# Reviewing a nanobody against an ArsR/SmtB family regulator

A loop phenylalanine lies among the nonpolar helix side chains of this site, with polar and charged residues alongside. The target is a metalloregulator ArsR/SmtB family transcription factor from Actinomycetota, and the binder is a 124-residue nanobody.

Target sequence: MSTSSTALADEGEVGHTTDADPDIAEATVRLFGDPLRAKIVRLLADEQMCTCHLVEETGARQSTISHHLRILRESGFVAAEPHGRYTYYRLRPEALNTLIAAIAGMAVQAQRAQTLRRPCT

Starting nanobody: EVQLLESGGGEVQPGGSLRLSCAASGFTFSRATMSWYRQAPGKQREWVSTIVYNGYTSYAESVKGRFTISRDNAKNTLYLQMSSLRAEDTAVYYCARQSLSVSDGLVVYSVDVWGQGTLVTVKP

Here is the predicted structure of the unmutated complex.
């Protein structure tokens, strides 16, 4: 008879409740979990680079680097900027800081929850 | 309808201060991640500062220590306190709502609502 905090998971629209929020955590892991894409992100954290620099640093083919840069750019985490005849890529700190803040918020919630326990009846 | 309305822009001397406000309506402000962007004449719009719904803040390196972002959830208002203003801070300042979403299974960051902007001019 406990009041379910999962009223969001019940109420006659249970499936709609579970389908309403995309799993940001899972989607984050999918974006950054590819080994080559993760290496590209680490390299761009240090300096802006063009595709040729990323090919040199990773040893991957240019078409593969371009594919990962497109994914990163379309996700909003990398910006492309022209400089002379080359396009340089940079990591967007505002996008990354939004993810960091979500994790930091969960840590704060967990700390507050250390003294909160739902009674069993 | 979702709206963001900036105010508080104006002319100021170098070293001066201004406070920008952004009135929000049409959405649950207390759950939103909000940002300030700016655009100087002839330049691309650039990120200035973000405040997340949980209160975490971050700043572009060029404004750290001079600008402070804050929010008042009871008034649905975002603020940018600017101090030690310099000529390079001259720009139209935009309030923005940030979004994390999922597209093709991947996380996507974007700005999904922009204000109309307020002009800040730091006189020489």
């Amino acid at each position: 008879m406990s009041t379910s905090s999962t009223a969001l998971a019940d109420e006659g629209e249970v499936g709609h409740t579970t389908d309403a929020d995309p799993d940001i955590a899972e989607a984050t892991v999918r974006l950054f979990g590819d080994p080559l894409r993760a290496k590209i992100v680490r390299l761009l954290a240090d300096e802006q680079m063009c595709t040729c620099h990323l090919v040199e640093e990773t040893g991957a083919r240019q078409s593969t680097i371009s594919h990962h840069l497109r994914i990163l750019r379309e996700s909003g985490f990398v910006a492309a900027e022209p400089h002379g005849r080359y396009t340089y890529y940079r990591l967007r700190p505002e996008a990354l800081n939004t993810l960091i803040a979500a994790i930091a918020g969960m840590a704060v919630q967990a700390q507050r929850a250390q003294t909160l326990r739902r009674p069993c009846t | 309808e979702v709206q963001l309305l900036e105010s508080g822009g104006g002319e100021v001397q170098p070293g001066g201060s201004l406070r920008l406000s952004c009135a929000a309506s049409g959405f649950t402000f207390s759950r939103a991640t909000m940002s300030w962007y700016r655009q100087a004449p002839g330049k691309q719009r650039e990120w200035v500062s973000t405040i997340v719904y949980n209160g975490y803040t971050s700043y572009a390196e060029s404004v750290k220590g001079r600008f402070t972002i804050s929010r008042d959830n009871a008034k649905n208002t975002l603020y940018l306190q600017m101090s030690s203003l310099r000529a390079e801070d001259t720009a139209v300042y935009y309030c923005a709502r940030q979004s994390l979403s999922v597209s093709d299974g991947l996380v996507v960051y974007s700005v999904d609502v922009w204000g109309q902007g307020t002009l800040v001019t730091v006189k020489p």

Every structure and binding outcome here is computed, and nothing is measured. Numbering is sequential along each chain and follows no antibody scheme.

That phenylalanine is target F77. The starting binder reaches it with CDR3 residues V107 and Y109, whose backbones hydrogen-bond to those of target A27 and S75, respectively. Binder L100 rests against target I24, T98 and L99, while CDR2 residue S58 hydrogen-bonds to target N97. Each design applies its swaps to the running best, initially this nanobody.

## T50Y, Y56S, L100F and V108N

With T50Y, Y56S, L100F and V108N, this binder is predicted to grip the target far worse. No reliable pose emerges. Phenylalanine may crowd the space binder L100 fills beside target I24 and L99, and tyrosine adds bulk where binder T50 only grazes target E94, but no single swap can be blamed.

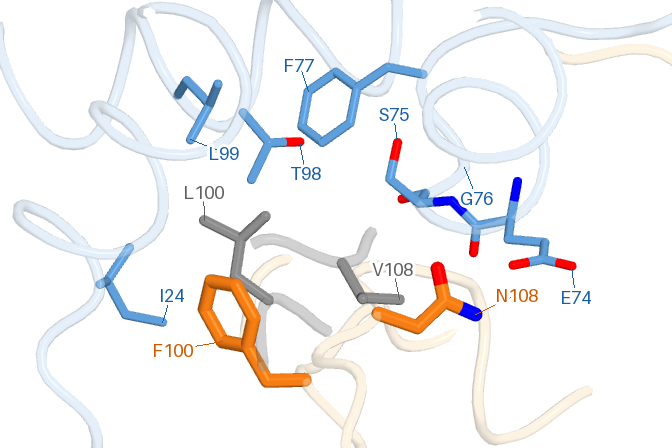
L100F and V108N overlaid on the earlier pose, with old side chains gray, new ones orange, and target residues including I24, S75 and L99 blue. Throughout, dashed lines are the polar contacts of just the one model drawn; only those that persist from model to model count as bonds in the text.

## V107L and Y109F

The binder bearing V107L and Y109F performs like the running best in the prediction, and neither swap is kept. Leucine adds target I24 and L99 to valine's contacts but loses the backbone bond to target A27, and binder L106 leaves target R30 and L31. Phenylalanine retains most of tyrosine's contacts, suggesting that the hydroxyl is dispensable.

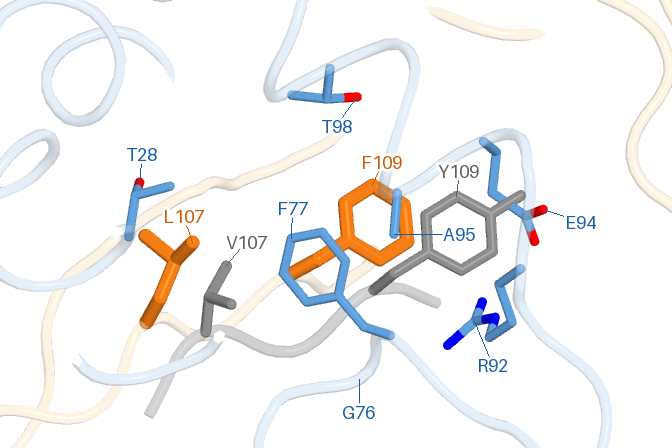
Y109F and V107L beside target T28, F77, R92 and E94.

## L100V and V107F

Predicted binding under L100V and V107F is severely impaired. The binder cannot be placed with confidence. Both CDR3 positions originally face nonpolar helix surface, so valine may fall short of target I24 and L99, while phenylalanine may be too large between target A27, L31 and F77.

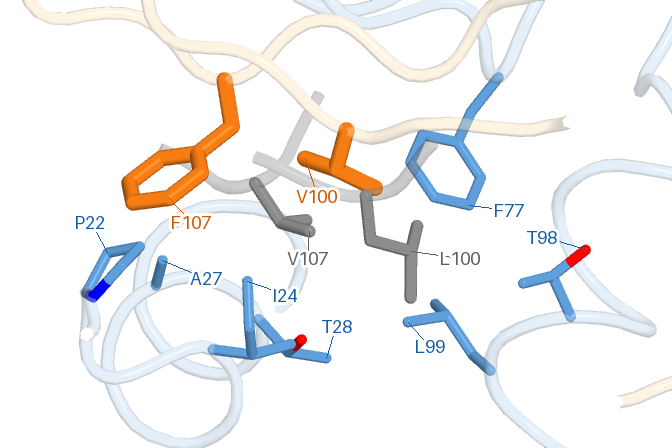
V107F and L100V overlaid on the earlier pose, near target I24, A27, F77 and L99.

## T50Y, G105L and Y109I

After T50Y, G105L and Y109I, the binder is expected to bind much more loosely. Its placement is uncertain. Isoleucine removes the flat ring lying against target F77, R92 and E94, and leucine replaces a flexible glycine near target R30. Either could hurt, as could the tyrosine at binder position 50.

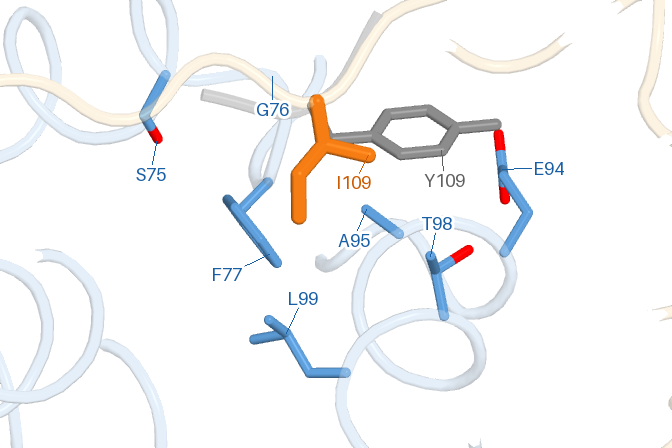
Y109I overlaid on the earlier pose, near target S75, F77 and E94.

## Y56F, S58L, V107H and Y109Q

With Y56F, S58L, V107H and Y109Q, the modelled grip is far weaker. No dependable complex results. Leucine cannot reproduce serine's side-chain hydrogen bonding to target N97, and histidine and glutamine would bring polar groups to target F77, where burying them is probably costly.

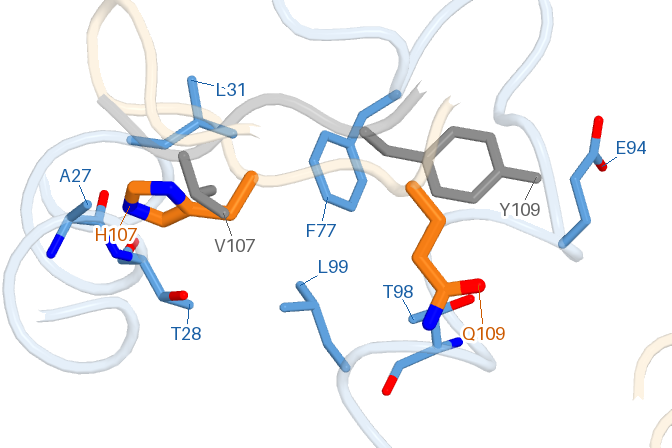
V107H and Y109Q overlaid on the earlier pose, near target A27, L31 and F77.

## V108I and Y109W

The binder bearing V108I and Y109W is predicted to match the running best, which stays unchanged. The pose shifts, yet isoleucine still touches target S75, and tryptophan keeps the backbone bond there and tyrosine's contacts apart from target R92. This surface appears to accept a larger ring without rewarding it.

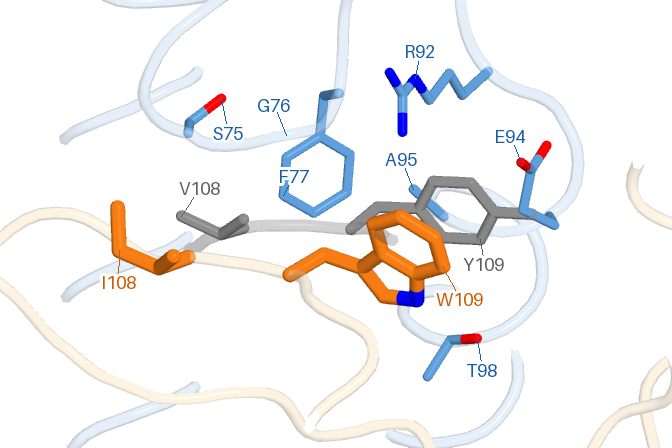
Y109W and V108I beside target S75, F77, R92 and E94.

## S58T, L100I, D104G and Y109L

Computed binding under S58T, L100I, D104G and Y109L is greatly impaired. There is no trustworthy pose to inspect. Binder D104 has no steady contact to lose, so likelier causes are the missing ring beside target F77 or the altered side-chain branching near target N97 and L99.

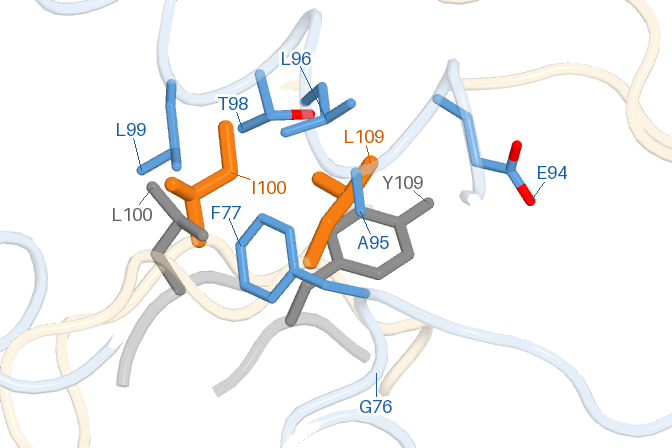
Y109L and L100I overlaid on the earlier pose, near target F77, T98 and L99.

## T33N, T50H, V107I and Y109F

After T33N, T50H, V107I and Y109F, the binder is predicted to bind tighter, and it becomes the running best. In a shifted pose, binder H50 lies against target N97 and hydrogen-bonds to target T98, whereas threonine only grazed target E94. Binder I107 reaches target I24 while keeping the backbone bond that leucine lost. Binder F109 sits much as tyrosine did, and N33 in CDR1 makes only glancing contact. Positions 50 and 107 plausibly explain the gain, though neither is tested alone.

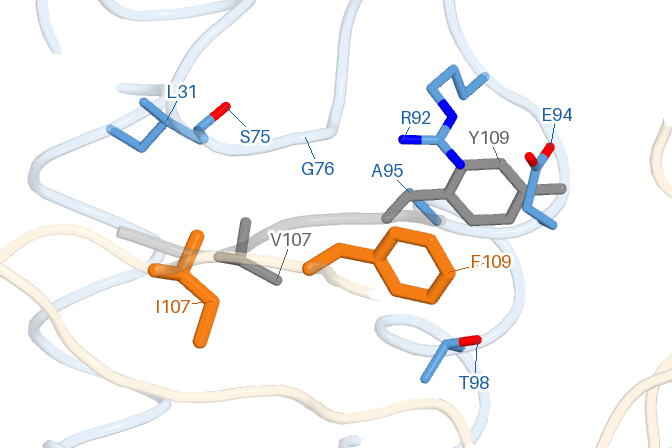
Y109F and V107I beside target L31, S75, R92 and T98.

## S58N, F109L and S110D

With S58N, F109L and S110D, this binder is expected to grip far worse. It finds no convincing pose. Leucine again replaces the ring against target F77 and R92, hinting that hydrophobicity alone is insufficient. However, asparagine may also disturb the bond to target N97, and aspartate adds charge to CDR3.

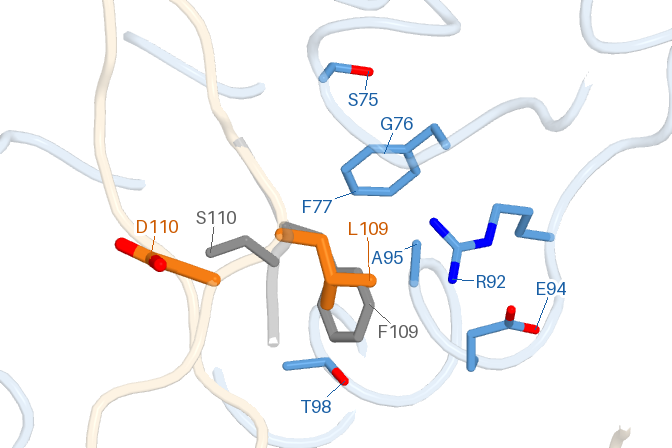
F109L and S110D with target S75, F77, R92 and E94.

## N33I and G55T

The binder bearing N33I and G55T falls far below the running best in the prediction. Its pose is unresolved, and the old contacts do not explain why: binder N33 only brushes target H16 and T98, and binder G55 has no steady partner. CDR2 may need glycine's backbone freedom.

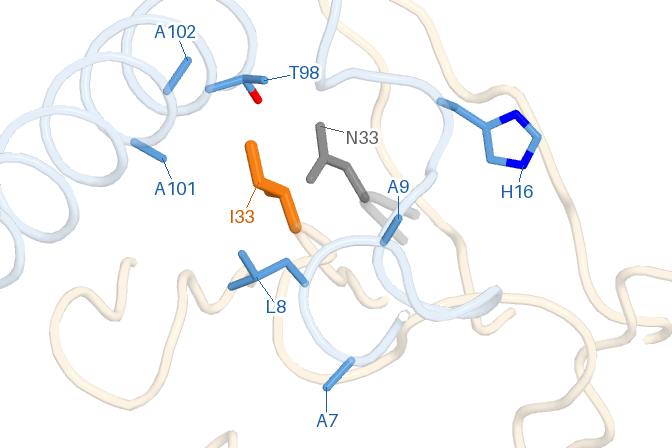
N33I with target H16, T98 and A101.

## H50E and Y56L

Predicted binding under H50E and Y56L is improved, and both swaps carry forward. Glutamate hydrogen-bonds to target N97 as well as T98 and rests against target E94. The pose shifts, and framework Y37 gains a hydrogen bond to target R92. Leucine gives up tyrosine's packing against target A101 and A104, and binder N54 loses its bond to the target A101 backbone. The new polar contacts may outweigh those losses.

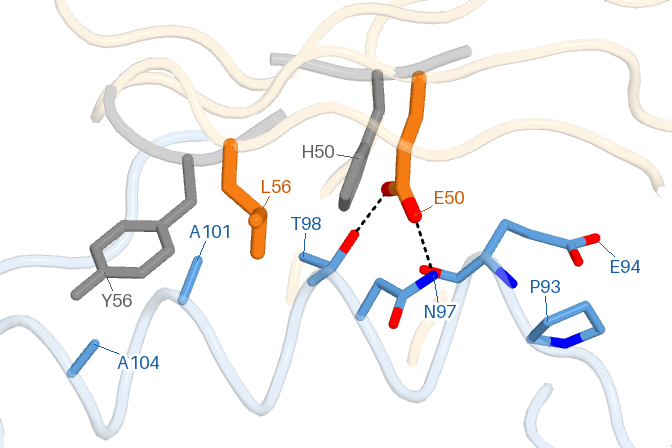
H50E and Y56L beside target E94, N97, T98 and A101.

## R31L, Y53I, S103F and D104G

After R31L, Y53I, S103F and D104G, the modelled binder holds much more loosely. In CDR1, leucine loses arginine's contacts with target E13 and H16, and with them a possible attraction to the glutamate. Binder I53 settles against target A101, but the pose moves and binder Y37 loses its bond to target R92. Neither CDR3 swap makes lasting contact.

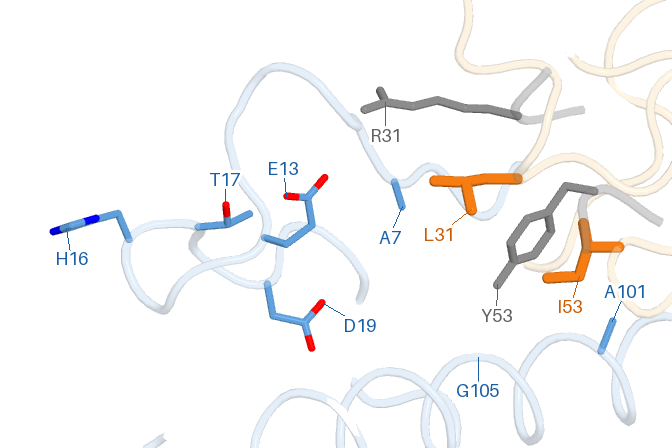
R31L and Y53I near target E13, H16 and A101.

## Y53V and S101Y

With Y53V and S101Y, the predicted grip is about the same, and the running best stands. Valine loses only tyrosine's faint contact with target A101 and G105, while binder position 101 has no steady partner before or after. Both positions seem peripheral in this pose.

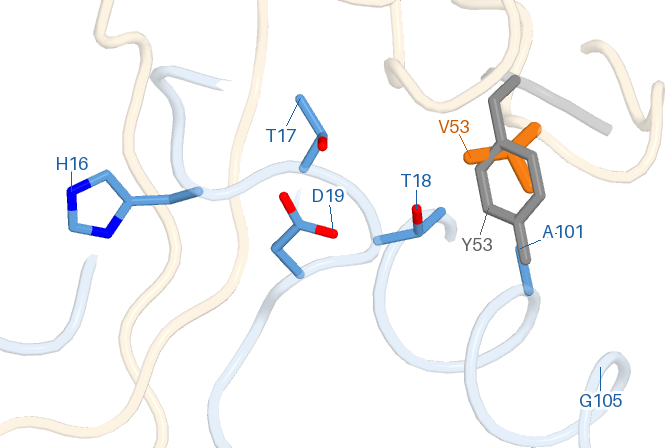
Y53V near target T18, A101 and G105.

## R31N, E50T, Y53R and F109G

The binder bearing R31N, E50T, Y53R and F109G is computed to underperform the running best by a wide margin. Glycine keeps the backbone bond to target S75 but loses all the ring's packing, including against target F77 and R92. Threonine drops the hydrogen bonds to target N97 and T98, asparagine leaves target E13 and H16, and arginine only skims the surface. The backbone bond apparently cannot offset these combined losses.

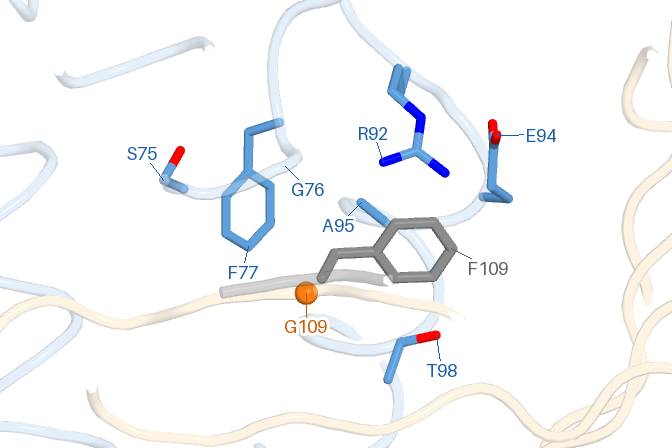
F109G beside target S75, F77, R92 and A95.

## R31S and E50T

Modelled binding under R31S and E50T is impaired. Serine scarcely reaches target H16 and loses target E13, while threonine cannot maintain glutamate's bonds to target N97 and T98. Both side chains are probably too short, although their effects cannot be separated.

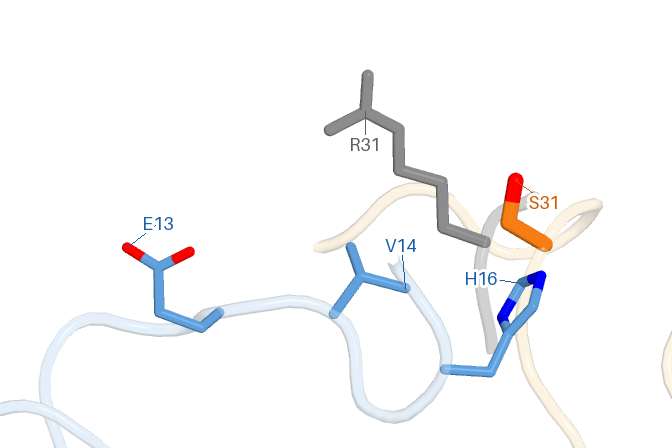
R31S near target E13, V14 and H16.

## R31S, E50T, Y53F and F109Y

After R31S, E50T, Y53F and F109Y, the binder is expected to bind far more loosely. No reliable pose remains. The first two swaps repeat the previous design, but the old contacts do not explain the further drop: binder Y53 hardly meets the target, and tyrosine fits position 109 in the starting nanobody.

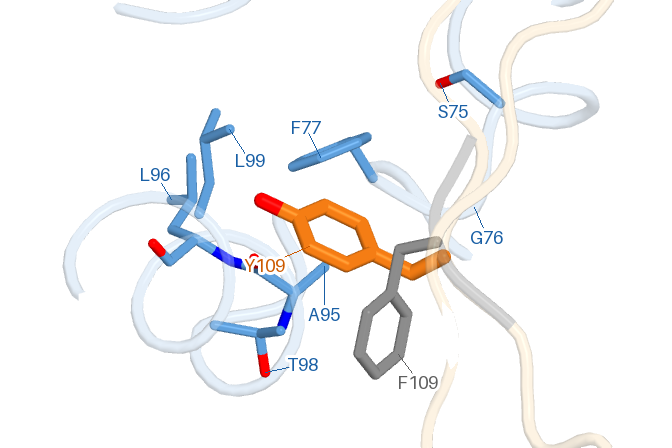
F109Y overlaid on the earlier pose, near target S75, F77 and T98.

## R31H, V102H and S103I

With R31H, V102H and S103I, the computed grip is far worse. Binder H31 only brushes arginine's former partners, and binder I103 finds none. Binder H102 trades valine's contact with target A27 for a hydrogen bond to target D21 and contact with target D23. That polar gain seems not to repay the lost packing.

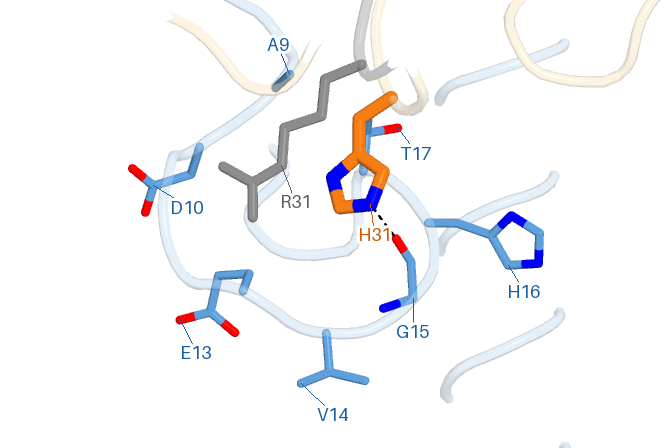
R31H near target E13, G15 and H16.

## E50H, V52L and S110G

The binder bearing E50H, V52L and S110G is predicted to outperform the running best and replaces it. Histidine lies against target E94 and N97 without glutamate's hydrogen bonds, and leucine meets target N97 where valine met target A101. Glycine makes no steady contact but may let CDR3 adjust. Elsewhere, binder F27 and R97 gain contact with target H16. Since H50E and its reversal both appear in improved designs, the preference there probably depends on the accompanying swaps.

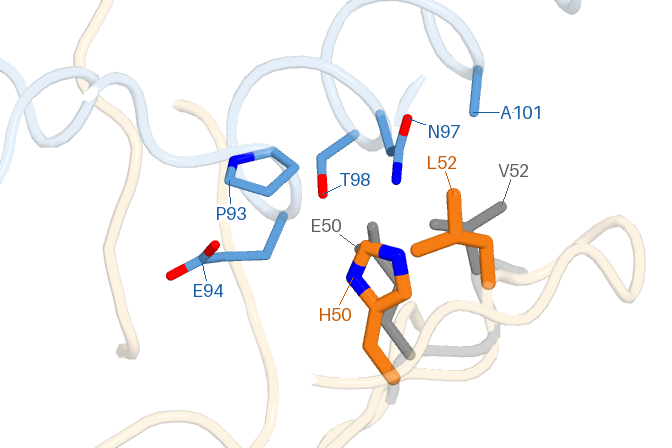
E50H and V52L beside target E94, N97, T98 and A101.

## The resulting design

This last design is the best overall and is predicted to bind far better than the start. It carries T33N, T50H, V52L, Y56L, V107I, Y109F and S110G.

Final sequence: EVQLLESGGGEVQPGGSLRLSCAASGFTFSRANMSWYRQAPGKQREWVSHILYNGLTSYAESVKGRFTISRDNAKNTLYLQMSSLRAEDTAVYYCARQSLSVSDGLIVFGVDVWGQGTLVTVKP

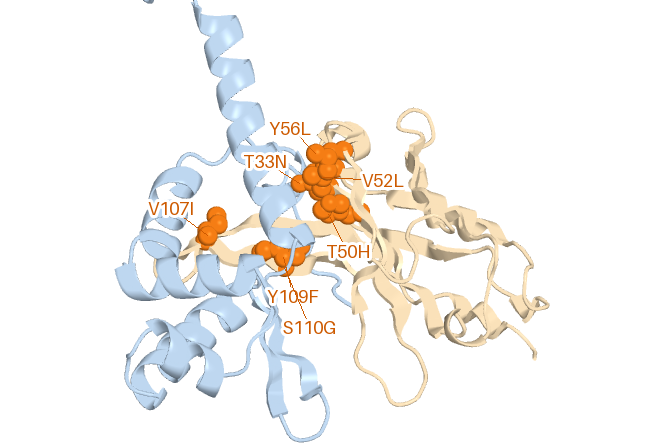
The whole final complex, with the target pale blue, the binder pale orange, and side chains that differ from the start as orange spheres.

## What this target wants

The predictions favor a nonpolar CDR3 around target F77, with backbone hydrogen bonds to target A27 and S75. Binder position 107 suits a medium aliphatic residue, with isoleucine combining reach and backbone bonding. Position 109 suits an aromatic ring. Binder L100, V102 and L106 extend the packing across the target helices.

Along target E94, N97 and T98, the predictions favor histidine or glutamate at binder position 50. In the final model, binder L52 and S58 engage target N97, binder Q98 hydrogen-bonds to target T98, and framework Y37 to target R92. Binder R31 is worth retaining, since every design replacing it fares worse, although it is not among the final model's main contacts.

The predictions disfavor designs with a nonaromatic residue at binder position 109, phenylalanine or histidine at 107, tyrosine at 50, or a replacement for L100, S58, V102 or G55. Every design combines several swaps, so each of these preferences remains an inference.